Scientist: One helical arginine stands out in this site, modelled with both a glutamate and another arginine of our antibody Fv beside it. The target is a DUF2283 domain-containing protein from a Chloroflexota bacterium.

Its sequence: MMLIEYDPEADALYIRLTKDESGHGEVSHTRELDEQRRVDIGEADEVIGVEILWASQGFTLAGLPQRREIGEALNSLGTFASVS

The starting Fv: VH: EVQLQESGAELMKPGASVKISCKATGYTFTDDVIEWIKQRPGHSLEWIGEINPKDGKVYYNEKVKGKVTFTADASSNTAYMQLSSLTSEDSAVYYCARESPEGVYWGQGTTLTVSS VL: DIELTQSPATLSVTPGDSVSLSCRASQSVLNQLHWYQQKSHESPRLLIKYAKTLASGIPSRFSGSGSGTDFTLSINSVETEDFGVYFCQQRLVPPFTFGGGTKLDIK

A model of the two together, with the target as the first chain:
């Protein structure tokens, strides 16, 4: 259900946490967890997505919303699956 | 600096329950998940599960469901693990640890001995 | 559960030798693998995070490599304080399993 995109030029990983494929989860604001990790938050304070910068250099999943679900989604892909 | 201080060694009888504490200092307690890890003598490390002190949500390793209960008390910056129905297989060193963006930090360990 | 297989189980060396320790995952863990050192009667100490990144305060003779399923911890010119047991741990999906360990002994 999570959509995961990797931009190899920017070395940025985006994990969309919404289960709605229609894209109704509009970003209201973005919260920086640290210089590497950002969380997009919707109008109802729901988490829309997570952005991880410099993903190929290593990153922590610590403190991410749905940390376990994100790990499982990444595990299902086996690699950074930005094949678009 | 010491960031996770666990309670002292315990000697328990089979069938009893025990509660091990993990007091956090030097960071904001609700910022990081607290994890628990078991190490039996001569065995590797076994991840038991975690608690998020911010909301109290827990995740248990399936192998220990029904054996352990995690709680956290933000007013005392302390996480707890309760083990029930103790058997000799519960004899181990129990570590608390915290996952932060910088890494994983460990308490000093609590030795539990269950003697029949 | 993701199994981590470490080899060798024991490695006997003389101070000054260079060594490599292996950790193999039963499925890809991307770069989500840590290496720890545990000395007798101590808590594990984080050495390498995310496969390749040296943890704070760890000597540069330690290095990590690999991704996916095959990972290596290397120690260049082993010192006497390096003897102990080394564990890998995956942190991609819970349970965050550990390998069985490699004991580094004095020869």
């Amino acid at each position: 259900m999570m959509l995961i995109e990797y931009d190899p030029e920017a070395d940025a990983l985006y994990i969309r946490l919404t289960k709605d494929e229609s894209g109704h989860g509009e970003v209201s604001h973005t919260r920086e967890l640290d210089e590497q990790r950002r969380v997009d938050i919707g109008e109802a304070d729901e988490v829309i997505g997570v952005e991880i910068l410099w993903a190929s250099q290593g990153f922590t999943l610590a403190g991410l919303p749905q940390r376990r679900e994100i790990g499982e989604a990444l595990n299902s892909l086996g690699t950074f699956a930005s094949v678009s | 600096e010491v960031q996770l201080q666990e309670s002292g060694a315990e000697l328990m009888k089979p069938g009893a329950s025990v509660k091990i504490s993990c007091k956090a200092t030097g960071y904001t307690f609700t910022d990081d998940v607290i994890e628990w890890i078991k190490q039996r003598p001569g065995h590797s490390l076994e991840w038991i599960g975690e608690i998020n002190p911010k909301d109290g949500k827990v995740y248990y390793n399936e192998k220990v469901k029904g054996k352990v209960t995690f709680t956290a008390d933000a007013s005392s910056n302390t996480a707890y693990m309760q083990l029930s129905s103790l058997t000799s297989e519960d004899s181990a060193v129990y570590y608390c640890a915290r996952e932060s963006p910088e890494g994983v930090y460990w308490g000093q360990g609590t030795t539990l001995t269950v003697s029949s | 559960d993701i199994e981590l297989t470490q080899s060798p189980a024991t490695l006997s060396v003389t101070p000054g030798d260079s060594v490599s320790l292996s950790c193999r995952a039963s499925q890809s863990v991307l770069n989500q693998l840590h290496w720890y050192q545990q000395k007798s009667h101590e808590s594990p100490r984080l050495l390498i995070k995310y496969a390749k990144t040296l943890a704070s305060g760890i000597p540069s003779r330690f290095s990590g490599s690999g991704s996916g399923t095959d990972f290596t911890l290397s120690i260049n010119s082993v010192e006497t304080e390096d003897f102990g047991v080394y564990f890998c741990q995956q942190r991609l999906v819970p349970p965050f399993t550990f390998g069985g360990g490699t004991k580094l002994d004095i020869k």

Colleague: That is target R67. Numbering runs sequentially along each chain, and HC and LC mark the antibody's heavy and light chains. Every structure here is computed, as is every verdict on binding; nothing is measured. Each variant is compared with the incumbent, the best design so far.

Scientist: True or false: LC N31A, in CDR-L1, is predicted to bind less tightly than the starting design.

Colleague: False; predicted binding is roughly equal. The asparagine only grazes target A55, G58 and F59, and alanine still brushes G58, so there seems little to lose. The starting design remains the incumbent.

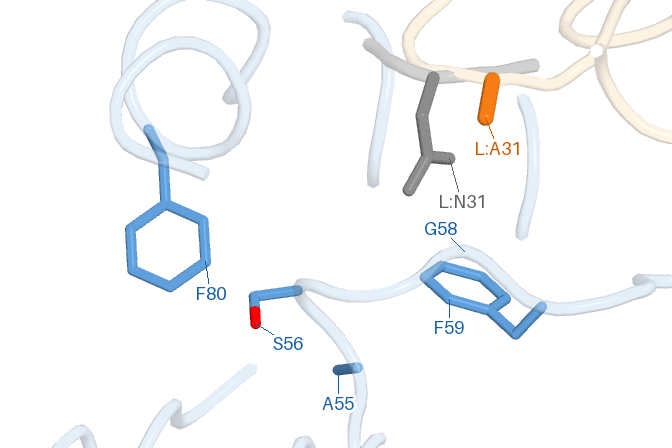
LC N31A near target A55, G58 and F59, with the old side chain gray, the new one orange and target residues blue. These views use one predicted model apiece and draw its polar contacts as dashes; the text goes by what most predictions agree on, which may be fewer bonds.

Scientist: Do LC L30T, Y50L and L92I, one in each LC loop, make a better binder?

Colleague: No, it's predicted to be no different, so none is kept. Position 30 loses its faint touch on target L74 and G78. Leucine at 50 still rests on target T60, without tyrosine's hydrogen bond or F59 contact. Isoleucine at 92 holds target G71 and N75 but misses L74, and LC V93 leaves G71. Keeping 50 and 92 hydrophobic may preserve enough packing.

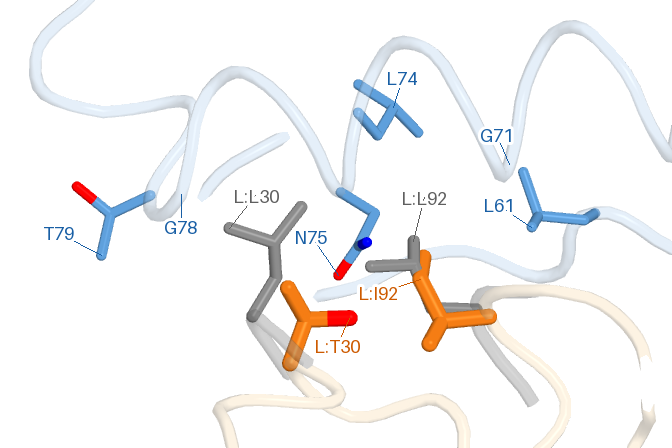
LC L92I and L30T near target G71, L74, N75 and G78.

Scientist: Is the variant with HC P101L, LC Q27Y and LC L92S stronger or weaker?

Colleague: Weaker in the prediction, and dropped. In the incumbent, HC P101 in CDR-H3 skims target D34, R37, T60 and A62, LC Q27 hydrogen-bonds to target N75, and LC L92 lies against target G71, L74 and N75. The variant has no reliable pose. Small, polar serine could leave that helix face uncovered, but any of the substitutions might be responsible.

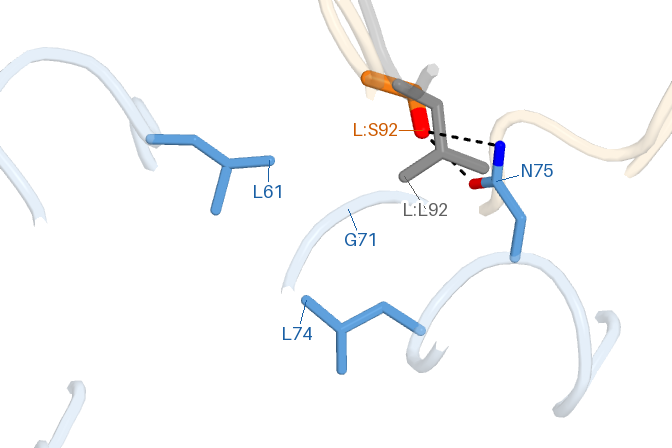
LC L92S beside target G71, L74 and N75.

Scientist: Say whether LC Y50K, in CDR-L2, raises binding.

Colleague: It doesn't; predicted binding is flat, and the incumbent stays. Lysine loses the hydrogen bond to target T60 but still lies across F59 and T60, presumably using its hydrocarbon stem. LC L30 and N31 also settle against target L74 and G58, respectively. That hydrogen bond looks dispensable.

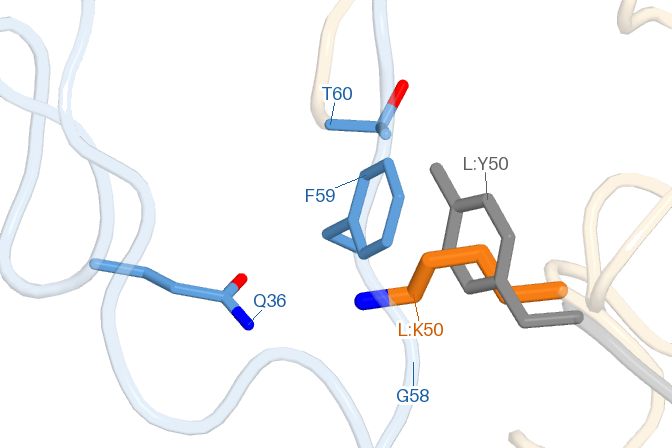
LC Y50K beside target G58, F59 and T60.

Scientist: True or false: LC L92Y, in CDR-L3, binds less tightly than the incumbent.

Colleague: True, far less tightly by prediction, so leucine stays. It fits against target G71, L74 and N75, whereas tyrosine yields no trustworthy pose. Glycine leaves a shallow hollow on a helix, and I infer that this one takes leucine or isoleucine but not a long, rigid ring.

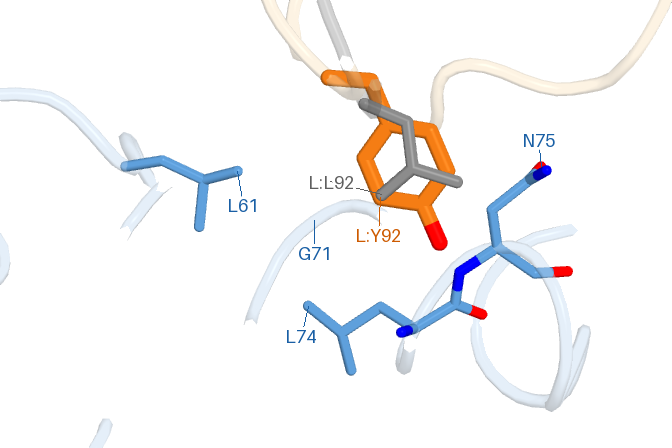
LC L92Y against target G71, L74 and N75.

Scientist: Do HC E50Y, HC E99Y and LC Y50G improve the binder?

Colleague: No, they're predicted to make it much worse, and are discarded. HC E50 in CDR-H2 forms a salt bridge with target R68, and HC E99 in CDR-H3 forms one with R67. Tyrosines cannot supply those charges, and glycine removes the LC ring from target F59 and T60. No dependable pose emerges. I suspect the lost charges, though they aren't isolated here.

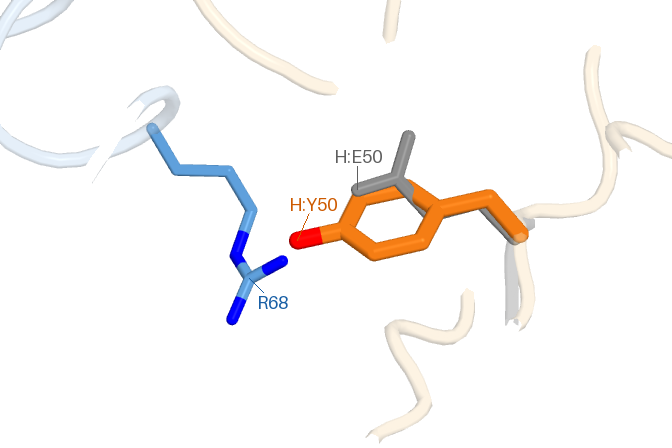
HC E50Y near target R68, overlaid on the incumbent's pose.

Scientist: Is the HC E50P, HC E99M and LC N31I variant stronger or weaker?

Colleague: Much weaker, as modelled, and not kept. Both glutamates facing the target arginines are gone again, and the pose is uncertain. Methionine has roughly glutamate's reach without its charge. Proline might also distort the HC strand, and isoleucine might crowd target G58, which asparagine only brushed, so the blame can't be apportioned.

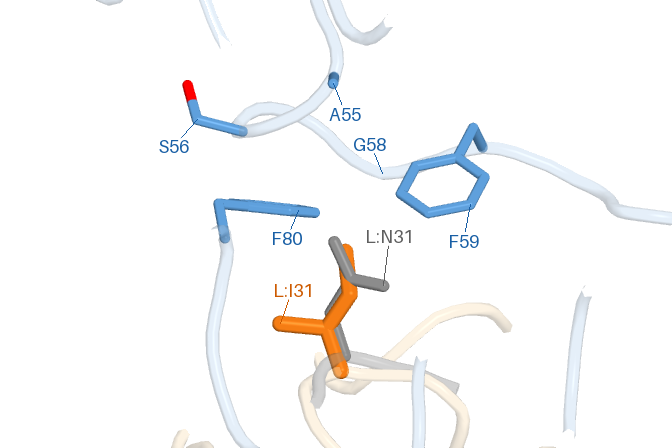
LC N31I near target A55, G58 and F59, overlaid on the incumbent's pose.

Scientist: Say whether HC E99K alone raises binding.

Colleague: It doesn't; it lowers predicted binding sharply, so glutamate stays. Glutamate rests on target A62 and pairs with R67, while lysine gives no credible pose. It would put another positive charge by R67, which already has LC R91 nearby. A need for negative charge here would also fit the tyrosine and methionine variants.

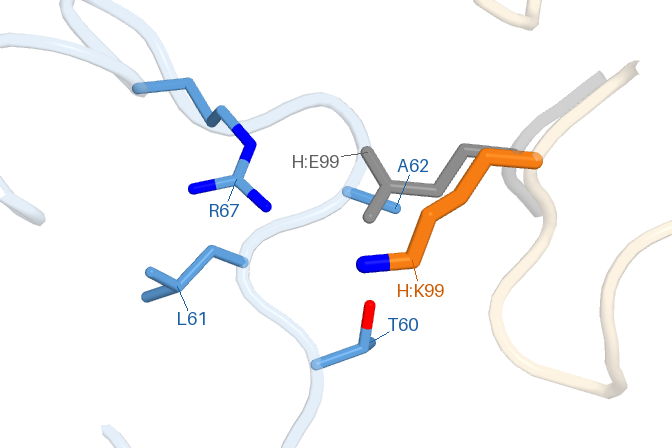
HC E99K near target A62 and R67, overlaid on the incumbent's pose.

Scientist: True or false: LC L92D binds less tightly than the incumbent.

Colleague: True; predicted binding falls a long way, and it's rejected. The model cannot place this variant with confidence. Aspartate branches like leucine, but pressing its charge against target G71 and L74 would mean shedding water with no positive partner. The position seems to need hydrophobic character as well as fit.

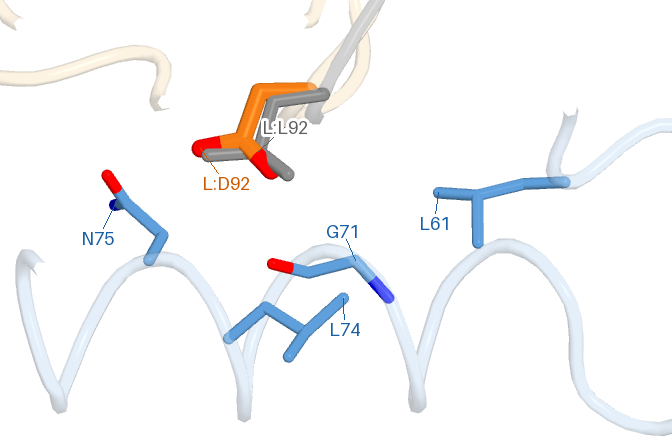
LC L92D by target G71, L74 and N75, overlaid on the incumbent's pose.

Scientist: Do LC Q32W, L92V and F96Y make a better binder?

Colleague: No, a far worse one by prediction, so the incumbent stands. LC Q32 in CDR-L1 hydrogen-bonds to the backbone of target F59, L92 covers the helix, and F96 in CDR-L3 leans on target R67. The variant has no convincing pose. Tryptophan could be too bulky or valine too short, but the effects can't be separated.

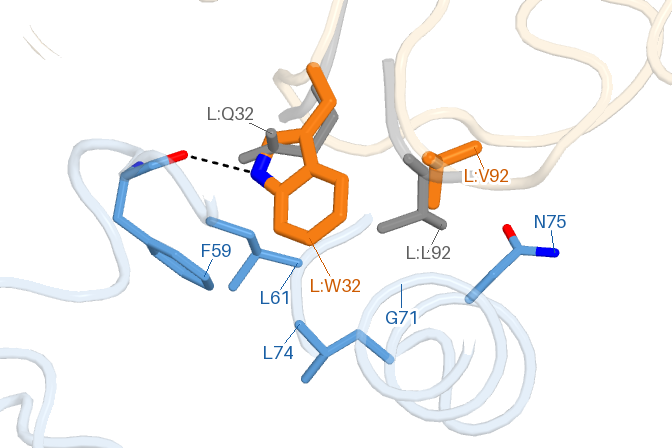
LC L92V and Q32W near target F59, G71, L74 and N75.

Scientist: Is LC F96Y by itself stronger or weaker?

Colleague: Stronger, the prediction says, and it becomes the incumbent. The ring still lies against target R67, and its new hydroxyl probably explains the added hydrogen bond to that arginine. LC N31 also closes on target G58. So the previous variant's loss likely came from its other substitutions.

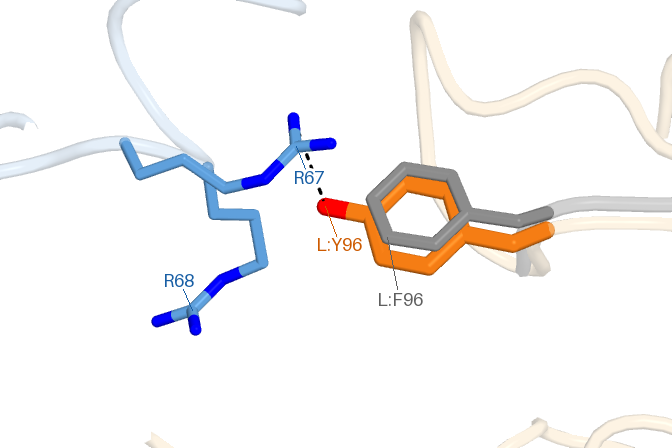
LC F96Y beside target R67 and R68.

Scientist: Say whether HC S100D, in CDR-H3, raises binding.

Colleague: It doesn't; computed binding is level, and it isn't adopted. Serine and aspartate both just skim target A62. The added charge finds no partner, which may be why it earns nothing.

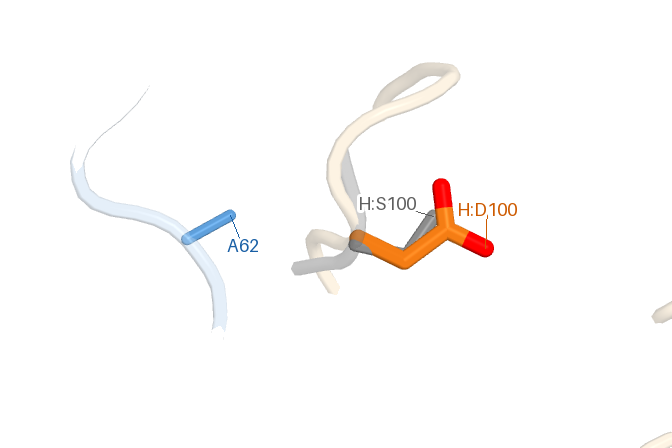
HC S100D near target A62.

Scientist: True or false: HC Y59G, HC S100R and LC L92W together bind less tightly than the incumbent.

Colleague: True, by a wide predicted margin, so they're dropped. No reliable pose remains. Glycine removes the CDR-H2 ring that lay on target R68, arginine brings bulk and positive charge near target A62, and tryptophan is larger than the tyrosine that fared badly at LC 92. Each could contribute.

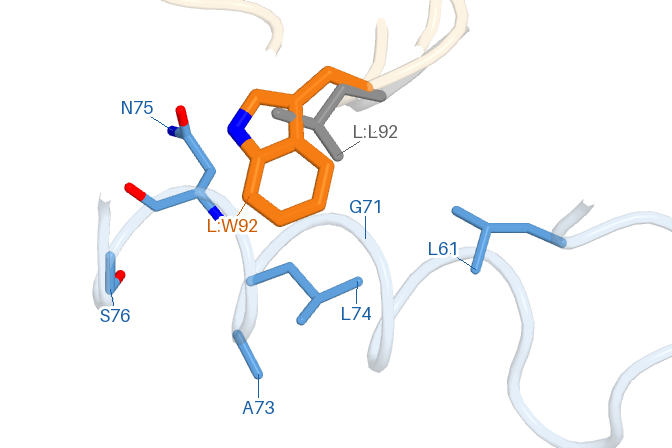
LC L92W by target G71, L74 and N75, overlaid on the incumbent's pose.

Scientist: Does HC G103S make a better binder?

Colleague: No, it's no different in the prediction, and glycine stays. Neither residue at this CDR-H3 position keeps in touch with the target, so the hydroxyl has no evident job.

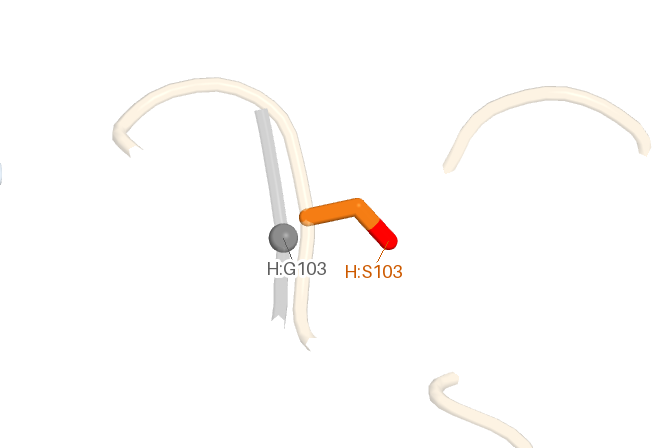
HC G103S, with no target residue close enough to be drawn.

Scientist: Is the HC E102D, LC P94L and LC Y96F variant stronger or weaker?

Colleague: Neither; it's predicted about on par, and the incumbent stays, with LC Y96. Both acids at HC 102 stay clear of the target, and leucine at LC 94 rests on target R68 as proline did. Phenylalanine still leans on target R67 but loses the hydrogen bond. Given the earlier gain I'd expect a cost, and the contacts don't explain its absence.

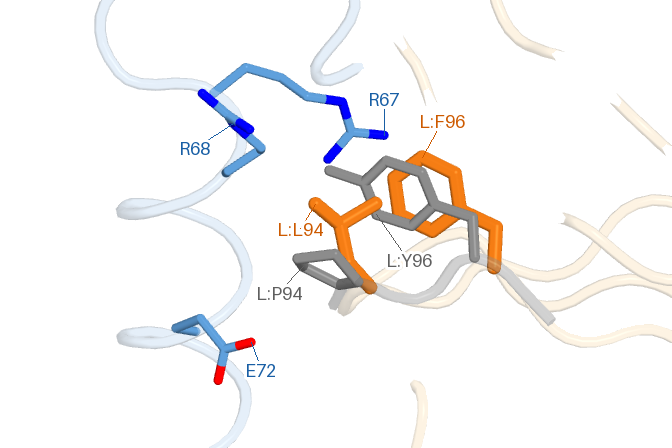
LC Y96F and P94L near target R67, R68 and E72.

Scientist: Say whether HC S100D, LC Y50F and LC P94S together raise binding.

Colleague: They do, by prediction, and all enter the new incumbent. Phenylalanine gives up the hydrogen bond to target T60 but spreads over G58 as well as F59 and T60. Aspartate grazes target T60 and A62, and serine retains only a faint touch on R68. LC S28 gains a backbone hydrogen bond to target N75 and packs against G78, while LC R91 loses its backbone bond to R67. The Fv may be seated a little differently. HC S100D was neutral alone, but no single substitution can take the credit.

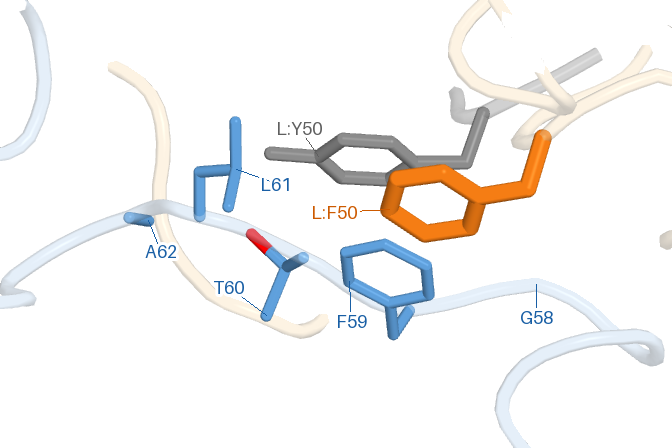
LC Y50F over target G58, F59 and T60.

Scientist: True or false: LC F50P binds less tightly than the incumbent.

Colleague: False; modelled binding is about equal, and phenylalanine stays. Proline only brushes target F59 and T60, and LC S28 loses its hold on target N75 and G78. New packing may compensate: HC P101 on target A62, LC Q32 on L61, and LC A51 on G58.

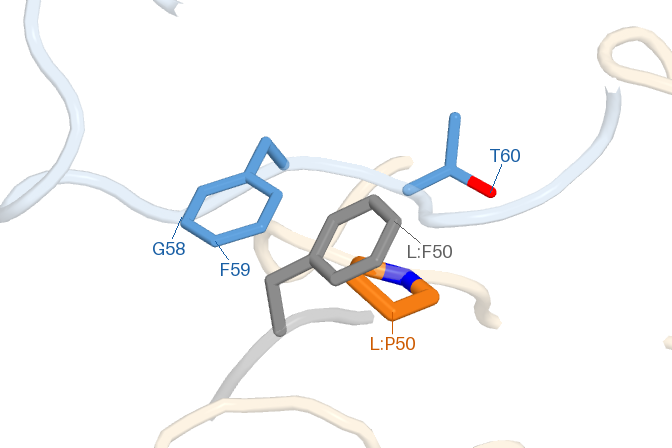
LC F50P near target G58, F59 and T60.

Scientist: Does LC S28H, in CDR-L1, make a better binder?

Colleague: No, the prediction is unchanged, so serine stays. Histidine loses serine's hydrogen bond to the backbone of target G78 but still rests on that residue. The bond to target N75 survives, as it uses the antibody's main chain, which may explain the tolerance.

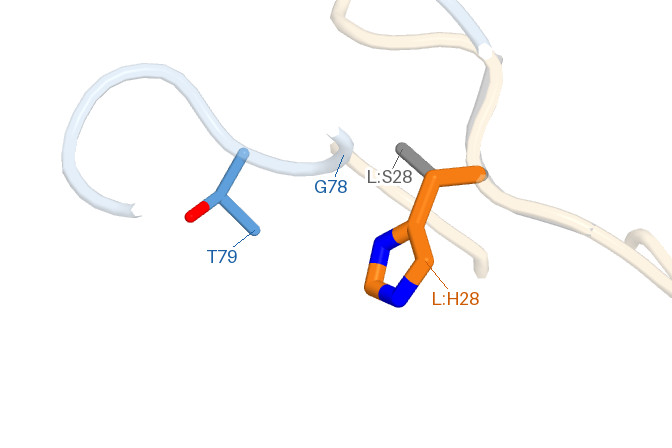
LC S28H beside target G78 and T79.

Scientist: Which design is best overall?

Colleague: The one carrying HC S100D with LC Y50F, P94S and F96Y. It's predicted to bind far better than the start, though confidence in its interface is only moderate.

Its sequence: VH: EVQLQESGAELMKPGASVKISCKATGYTFTDDVIEWIKQRPGHSLEWIGEINPKDGKVYYNEKVKGKVTFTADASSNTAYMQLSSLTSEDSAVYYCAREDPEGVYWGQGTTLTVSS VL: DIELTQSPATLSVTPGDSVSLSCRASQSVLNQLHWYQQKSHESPRLLIKFAKTLASGIPSRFSGSGSGTDFTLSINSVETEDFGVYFCQQRLVSPYTFGGGTKLDIK

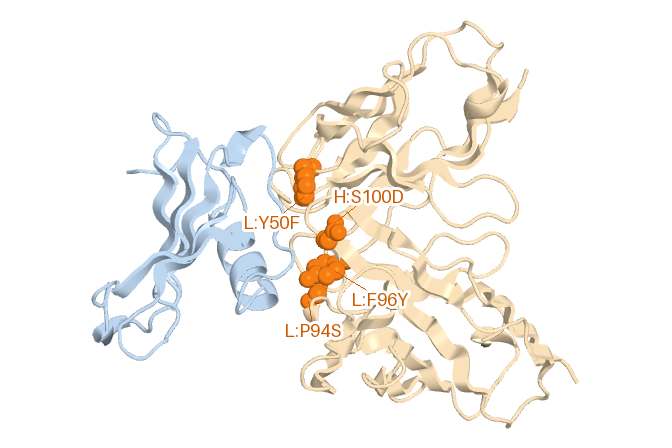
The whole final complex, target pale blue and binder pale orange, with side chains that differ from the start as orange spheres.

Scientist: What does this target want from a binder?

Colleague: The predictions favor meeting its arginines with acids and aromatic rings. Target R67 takes glutamate at HC 99 and a ring at LC 96, preferably tyrosine. Target R68 takes HC E50 and Y59, though neither was changed alone. The helix face at target G71, L74 and N75 favors a medium aliphatic residue at LC 92, with leucine retained and isoleucine tolerated in combination.

Along the target loop from G58 to T60, LC Q32 bonds to the backbone, while LC 50 is permissive, with phenylalanine in the best design. LC S28, L30 and N31 extend the contact over target G78 to F80. Fringe changes such as HC S100D or G103S do little alone. Above all, the predictions argue against losing or reversing the charge at HC 99, and against an aromatic ring or an acid at LC 92.